Fitting a nanobody to ribosomal protein bS20

How should a binder meet a helical surface where hydrocarbon side chains lie among acids and bases? It has to cover nonpolar groups without leaving a charge cut off from both water and a partner. That is the problem facing a nanobody against small ribosomal subunit protein bS20 of Anaplasma marginale. Structures and outcomes here are computed rather than measured, each effect coming from a comparison of predicted interfaces.

The target is MPNHSSAKKMVRVIKERTFSNRVRKSRVRNSVKKFLAVLESKGHLEDAVTAFRAAESNIHKCVNKGVMHRNTAARKVKSLAAKLKAFDLSLQGTST

The starting nanobody is EVQLVESGGGLVQAGGSLRLSCVASGIKSRIDYMAWYRQPPGNERDWVATIFSRVPLYADSVKGRFTVSRDNAKNTLYLQMNSLEPEDTATYYCWDSYSGIWGQGTLVTVSS

Predicted complex (target, then binder):
Amino acid sequence: MPNHSSAKKMVRVIKERTFSNRVRKSRVRNSVKKFLAVLESKGHLEDAVTAFRAAESNIHKCVNKGVMHRNTAARKVKSLAAKLKAFDLSLQGTST
Amino acid sequence: EVQLVESGGGLVQAGGSLRLSCVASGIKSRIDYMAWYRQPPGNERDWVATIFSRVPLYADSVKGRFTVSRDNAKNTLYLQMNSLEPEDTATYYCWDSYSGIWGQGTLVTVSS
Repeated sequence: MPNHSSAKKMVRVIKERTFSNRVRKSRVRNSVKKFLAVLESKGHLEDAVTAFRAAESNIHKCVNKGVMHRNTAARKVKSLAAKLKAFDLSLQGTST
Repeated sequence: EVQLVESGGGLVQAGGSLRLSCVASGIKSRIDYMAWYRQPPGNERDWVATIFSRVPLYADSVKGRFTVSRDNAKNTLYLQMNSLEPEDTATYYCWDSYSGIWGQGTLVTVSS
């Protein structure tokens, strides 16, 4: 029933590293999802900007930890920034 | 091509004030979607303030002391820094979210 201690430690270390990377990726996805939800619900611009900054922060952390390549992160941030700009413009054009 | 040029850095006593400028030039200058970062000596760059459209955000360490603003006619981003502390000593950079371009930085030294 109990596994050999060395084999158990190695499996645990691998699981912990994989889990950390998975958590970082999940934080990016969740913060992006929250940002998009604010846009879809026609929330306040301030809420959208706050959510965008949170997503950008999580993306930067992924780059710093080697989970995401810098070029991939730049494209993702650029895409989110474009959505924020479109949302801002829609607020100016549809505020009645 | 996008270029970002920071200025306004210098030596100031604790409790003092400085105003940093970042002039953006090029076809894709977008001062509406830019940020200020700083790099203390021997440390990593830290986020300071962001302006997206007309909405500013600040790091907790600078809230109430720093104000980010812009002048679209001059294509210039500003950082008004008040009540400066020695911990604010750093090279300050502006950063454009669309291009991923950094400015060259301007040094701020706050003496006690």

Numbering is sequential along each chain, with no antibody scheme. In the binder's CDR2 loop, F52, R54, V55 and L57 together cover target L45, E46, V49, T50, F52, R53, L84 and D88. Its CDR1 lies near target K85, and its CDR3 reaches target E56, H60 and A81. Each trial is made from the current lead and judged against it, beginning with this design.

What is your call on Y33→R/Y98→H: keep, cut or indifferent? Cut; predicted binding is far worse. Binder Y33 in CDR1 rests against target K85, and Y98 in CDR3 against target A81. The variant has no reliable placement, so its contacts are unknown. Arginine may be repelled by the lysine, but neither swap is tested alone.

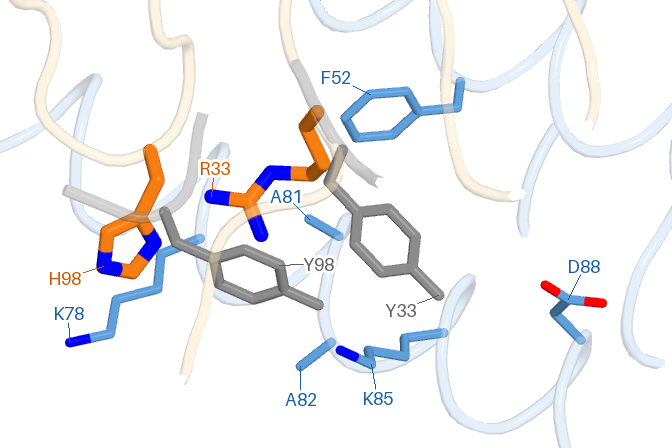
Y33→R/Y98→H is shown with old side chains gray, new ones orange and target residues, including A81 and K85, blue. Here and below, any dashes link polar atoms that lie close in one sampled model; only those that persist from model to model count as bonds in the text.

Would Y33→D/F52→A be worth adopting? No, modelled binding declines steeply, and no trustworthy pose emerges. Aspartate could in principle pair with target K85, which the tyrosine touches. Alanine, however, removes the CDR2 ring lying against target V49, F52 and L84. Losing both aromatics plausibly sacrifices too much packing.

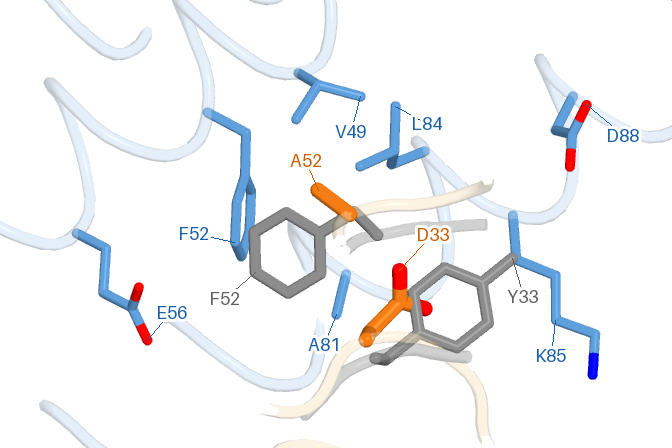
Y33→D/F52→A is laid onto the earlier pose, beside target V49, F52, L84 and K85.

Does Y33→L/R54→T improve recognition of the target? Yes, predicted recognition improves, and this becomes the current lead. Where tyrosine meets target K85, leucine settles against target F52, A81 and L84, while binder F52 picks up the lysine. Threonine gives up arginine's packing against target L45 and its salt bridge to D88, forming nothing lasting in return. Leucine's nonpolar fit may outweigh that loss, though the swaps cannot be credited separately.

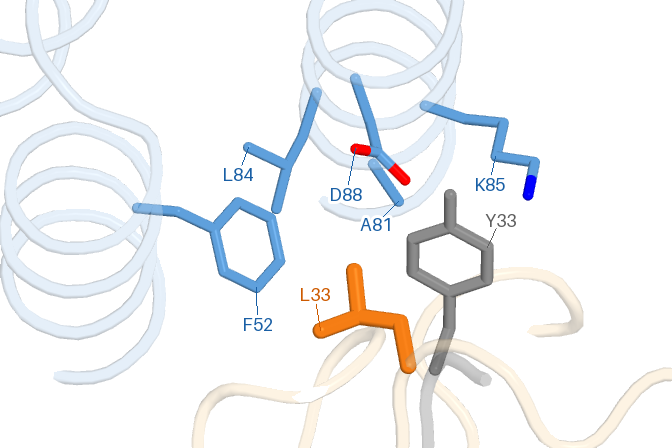
Y33→L appears with target F52, A81, L84, K85 and D88.

How would you describe the impact of R30→K/D32→G/F52→L/L57→F? Strongly negative, the prediction says, leaving the complex uncertain. Binder R30 has no steady partner, but D32 forms a salt bridge with target K85 that glycine cannot make. Binder F52 spans target L45, V49, L84, K85 and D88, and L57 meets target V49, T50 and R53. Reshaping both could spoil the fit even though they stay hydrophobic.

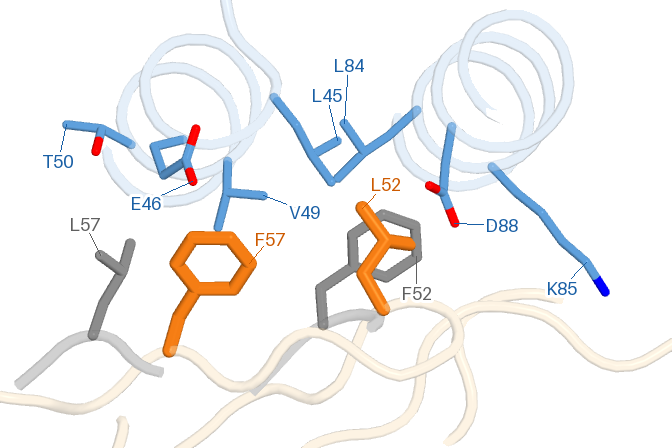
F52→L/L57→F is drawn among target L45, V49, T50 and L84.

Keep, cut or indifferent on R30→N/Y98→L? Keep; computed binding improves, and both swaps join the current lead. In CDR1, asparagine grazes target K85, where arginine has no consistent contact. In CDR3, leucine retains tyrosine's contact with target A81 but releases K85. Removing a positive charge near the lysine may help, although these contacts offer no clear explanation.

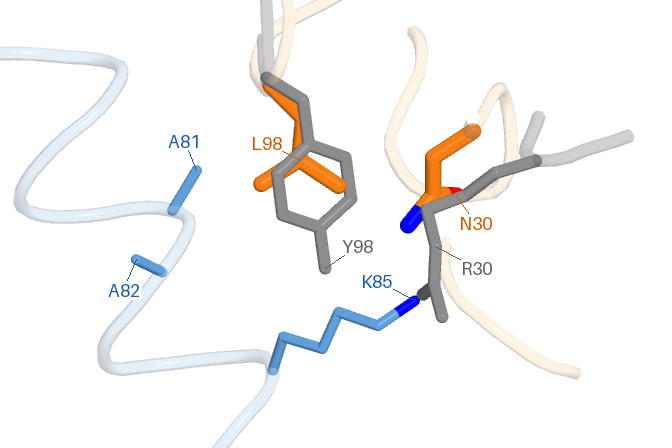
R30→N/Y98→L is shown beside target A81, A82 and K85.

If K28→T/S97→P were adopted, would it earn its place? No, predicted binding declines. Binder position 28 has no steady contact in either form. In CDR3, proline stays against target F52 but lacks the hydroxyl that bonds S97 to target E56. Among other shifts, framework E44 loses its salt bridge to target K65, and binder D32 approaches the like-charged target D88. The cost cannot be pinned on either swap.

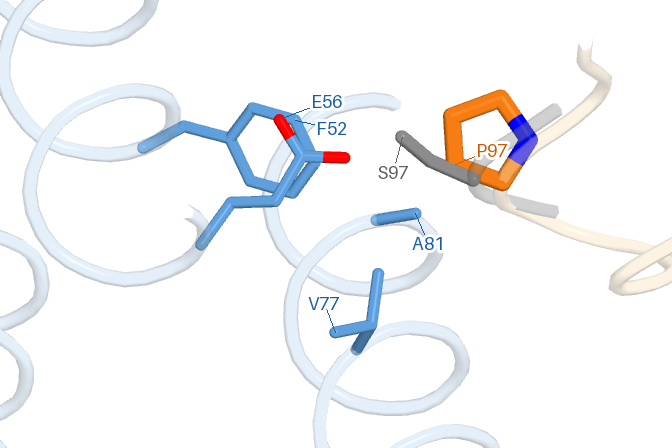
S97→P appears with target F52, E56, V77 and A81.

Does L33→Y/F52→H confer better recognition? No, modelled recognition worsens. The restored tyrosine touches target L84 and K85, abandoning leucine's contacts with target F52 and A81. Histidine still meets target L45, V49 and L84 and hydrogen bonds to D88, but no longer leans on K85. That bond apparently fails to compensate for poorer nonpolar coverage.

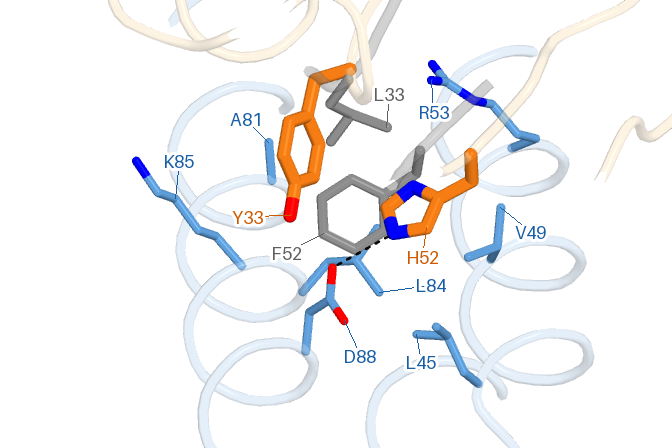
L33→Y/F52→H is drawn with target L45, V49, A81, L84, K85 and D88.

What effect would you expect from D32→R/L57→D? A sharply negative one in the prediction, with no dependable pose. Arginine puts a positive charge where binder D32 pairs with target K85. Aspartate puts a negative one where binder L57 covers target V49 and T50. Charge repulsion or the cost of burying a carboxylate could each be responsible.

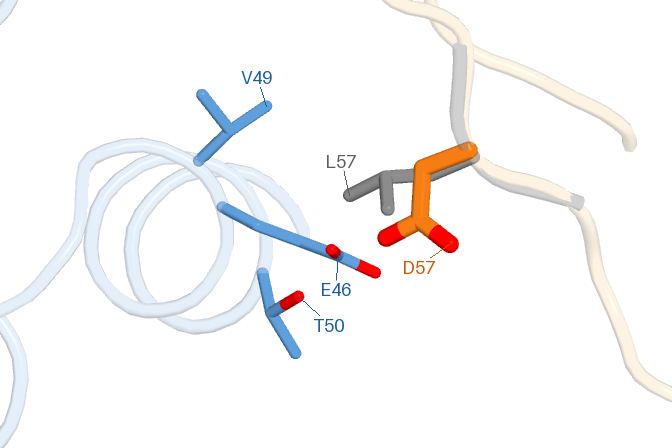
L57→D is laid onto the earlier pose, near target E46, V49 and T50.

What is your call on T50→S/S53→K/S97→L/S99→W? Cut; predicted binding falls a long way. In CDR2, S50 keeps threonine's faint touch on target R53 but loses V49, while K53 turns a glancing contact with target D88 into a salt bridge. In CDR3, L97 stays against target F52 and meets E56 without serine's hydrogen bond, and W99 loses a light touch on target K78. Framework Y37 and E44 also part from target H60 and K65, respectively. The scattered losses may outweigh the new bridge.

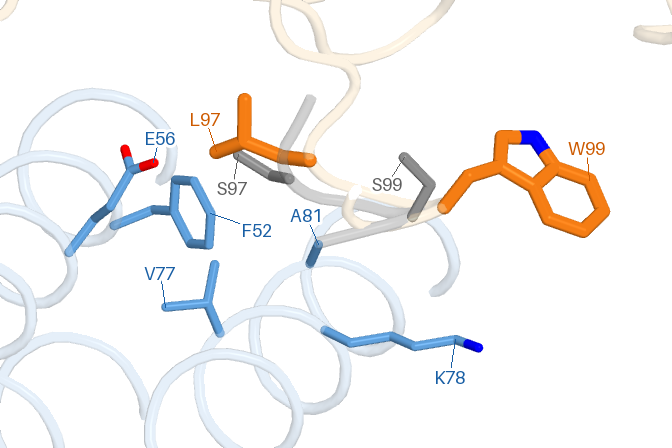
S97→L/S99→W is shown near target F52, E56 and K78.

Would T50→K/W95→K be worth keeping? No, computed binding drops heavily, and the binder cannot be placed with confidence. Binder T50 only brushes target V49 and R53, whereas W95 in CDR3 hydrogen bonds to target E56 and lies against E56, H60 and V77. Lysine at 95 might pair with that glutamate, but lysine at 50 could face repulsion from target R53.

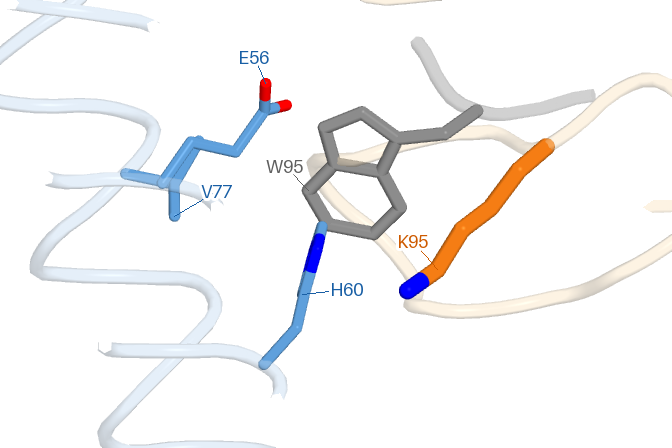
W95→K appears beside target E56, H60 and V77.

Is the target better recognized with N30→E/T50→W/L57→S/L98→Y? No, predicted recognition is much worse, and the new contacts are unresolved. In the current lead, N30 grazes target K85 and L98 rests on target A81. Since tyrosine at 98 is tolerated in earlier designs, CDR2 is a plausible suspect: tryptophan may crowd target V49 and R53, while serine lacks leucine's bulk against target V49 and T50.

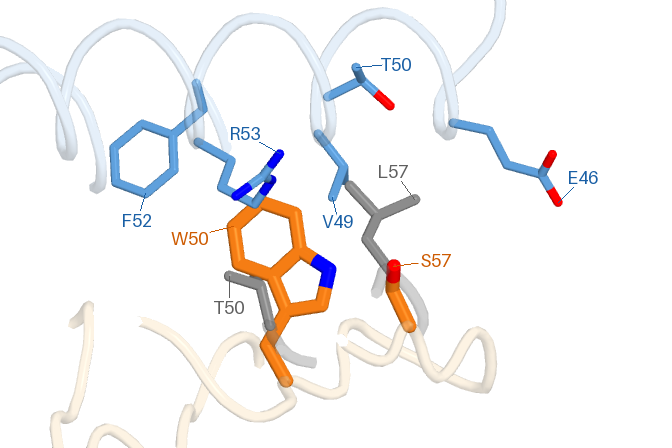
T50→W/L57→S is drawn with target V49, T50, F52 and R53.

How would you rate the impact of P56→L/S97→P? Negligible, as modelled, so the current lead stands. Neither residue at CDR2 position 56 engages the target steadily. Proline at 97 again keeps target F52 and forfeits the bond to E56. Binder Y37 gains hydrogen bonds to target R53 and H60, binder E44 shifts its packing from target K65 to N64, and binder L57 leaves target T50. The gains and losses may simply balance.

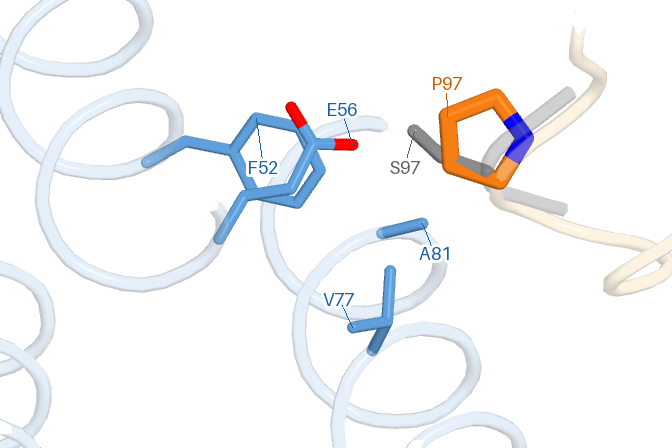
S97→P is shown among target F52, E56, V77 and A81.

Keep, cut or indifferent on P56→I/W95→N/S97→P/S99→N? Keep; predicted binding improves, and these swaps all enter the current lead. Binder position 56 still has no steady partner. N95 trades tryptophan's packing and hydrogen bond for a faint touch on target E56. P97 loses serine's bond and skims target F52, E56, V77, K78 and A81, while N99 drops a marginal contact with K78.

Elsewhere, binder E44 and W102 stop packing against target K65 and H60, and binder D32 nears target D88. Framework Y37 gains hydrogen bonds to target R53 and H60, but it also does so in the previous trial without net benefit. A less bulky CDR3 might let the framework seat better, though the contacts alone do not explain the gain.

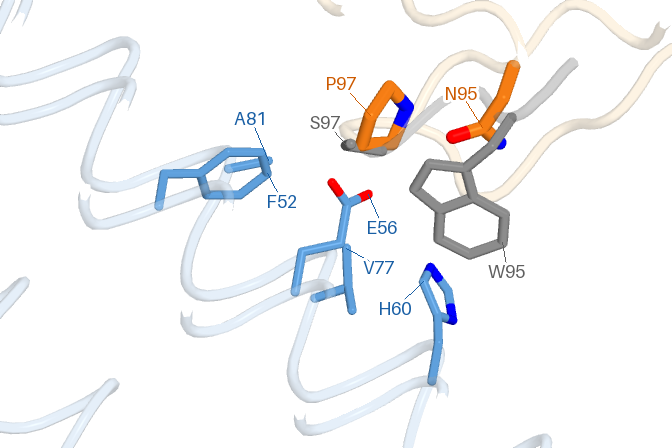
W95→N/S97→P appears with target F52, E56, H60, V77 and A81.

If L33→N/F52→I were adopted, would binding benefit? No, it is predicted to decline severely, and the binder takes a different pose. Position 33 leaves target F52, A81 and L84 to hydrogen bond with E56. Position 52 moves from the patch around target L45, V49 and L84 to target F52, K78 and A81. This suggests that the leucine and phenylalanine together help set the binder's orientation.

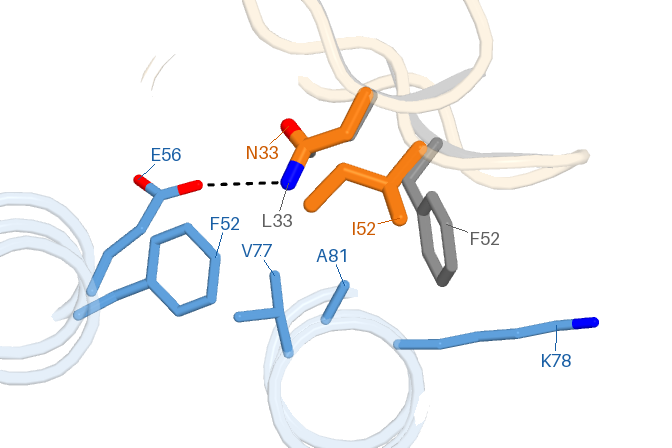
L33→N/F52→I is shown with the old binder laid onto the new pose, near target F52, E56, K78 and A81.

Does N30→H/S53→G sharpen recognition? No; computed recognition is about the same, and neither swap is carried forward. Binder N30 only brushes target K85, as S53 does target L45 and D88, and their replacements hold no regular contact. Such peripheral touches seem to contribute little.

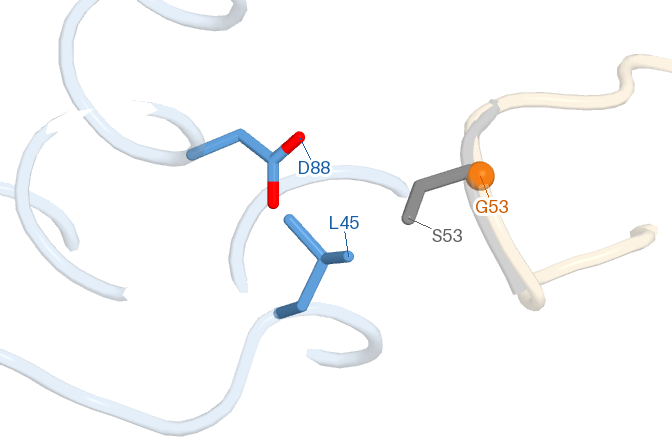
S53→G is drawn beside target L45 and D88.

How would you describe the impact of L57→Y/L98→I? Very negative, by prediction. Tyrosine keeps contact with target V49 and T50 and adds hydrogen bonds to that threonine and the backbone of target E46, but loses R53. Isoleucine holds target A81 and loses A82. Leucine's shape may matter more, at one or both positions, than the added bonds.

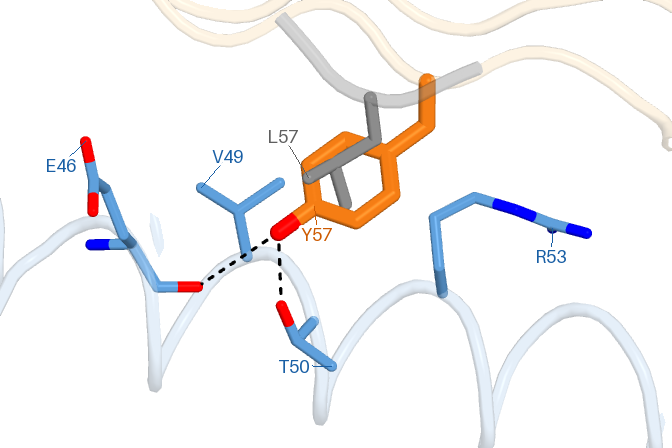
L57→Y appears with target E46, V49, T50 and R53.

The best design overall carries R30→N/Y33→L/R54→T/P56→I/W95→N/S97→P/Y98→L/S99→N. It is predicted to bind far better than the start, with a confidently modelled interface.

Its sequence is EVQLVESGGGLVQAGGSLRLSCVASGIKSNIDLMAWYRQPPGNERDWVATIFSTVILYADSVKGRFTVSRDNAKNTLYLQMNSLEPEDTATYYCNDPLNGIWGQGTLVTVSS

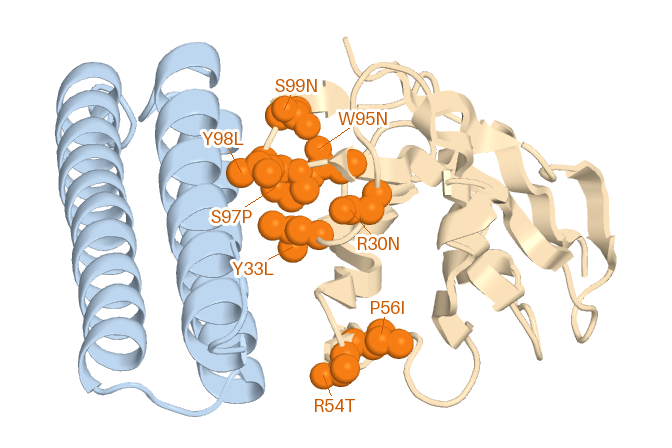
The whole final complex shows the target in pale blue, the binder in pale orange and side chains that differ from the start as orange spheres.

What, then, does this target want? The predictions favor closely fitted hydrophobic side chains: binder L33 against target F52, A81 and L84, binder F52 across target L45, V49 and L84, and binder L98 over target A81 and A82. Binder V55 and L57 extend that cover around target V49. The framework supplies the rest, with Y37 hydrogen bonding to target R53, E56 and H60, W47 against target R53, and E44 against target N64, though these residues and V55 are never varied.

Binder positions 30, 53, 54 and 56 appear more forgiving, and asparagine at 95 with proline at 97 is favored only as part of a combination. Because every trial bundles swaps, rules for single positions remain inferences. Within that limit, the predictions favor keeping phenylalanine at binder position 52, leucine at 33, 57 and 98, and a compact threonine at 50. They argue against putting charge or extra bulk at those positions, and against giving up their fit for a new hydrogen bond.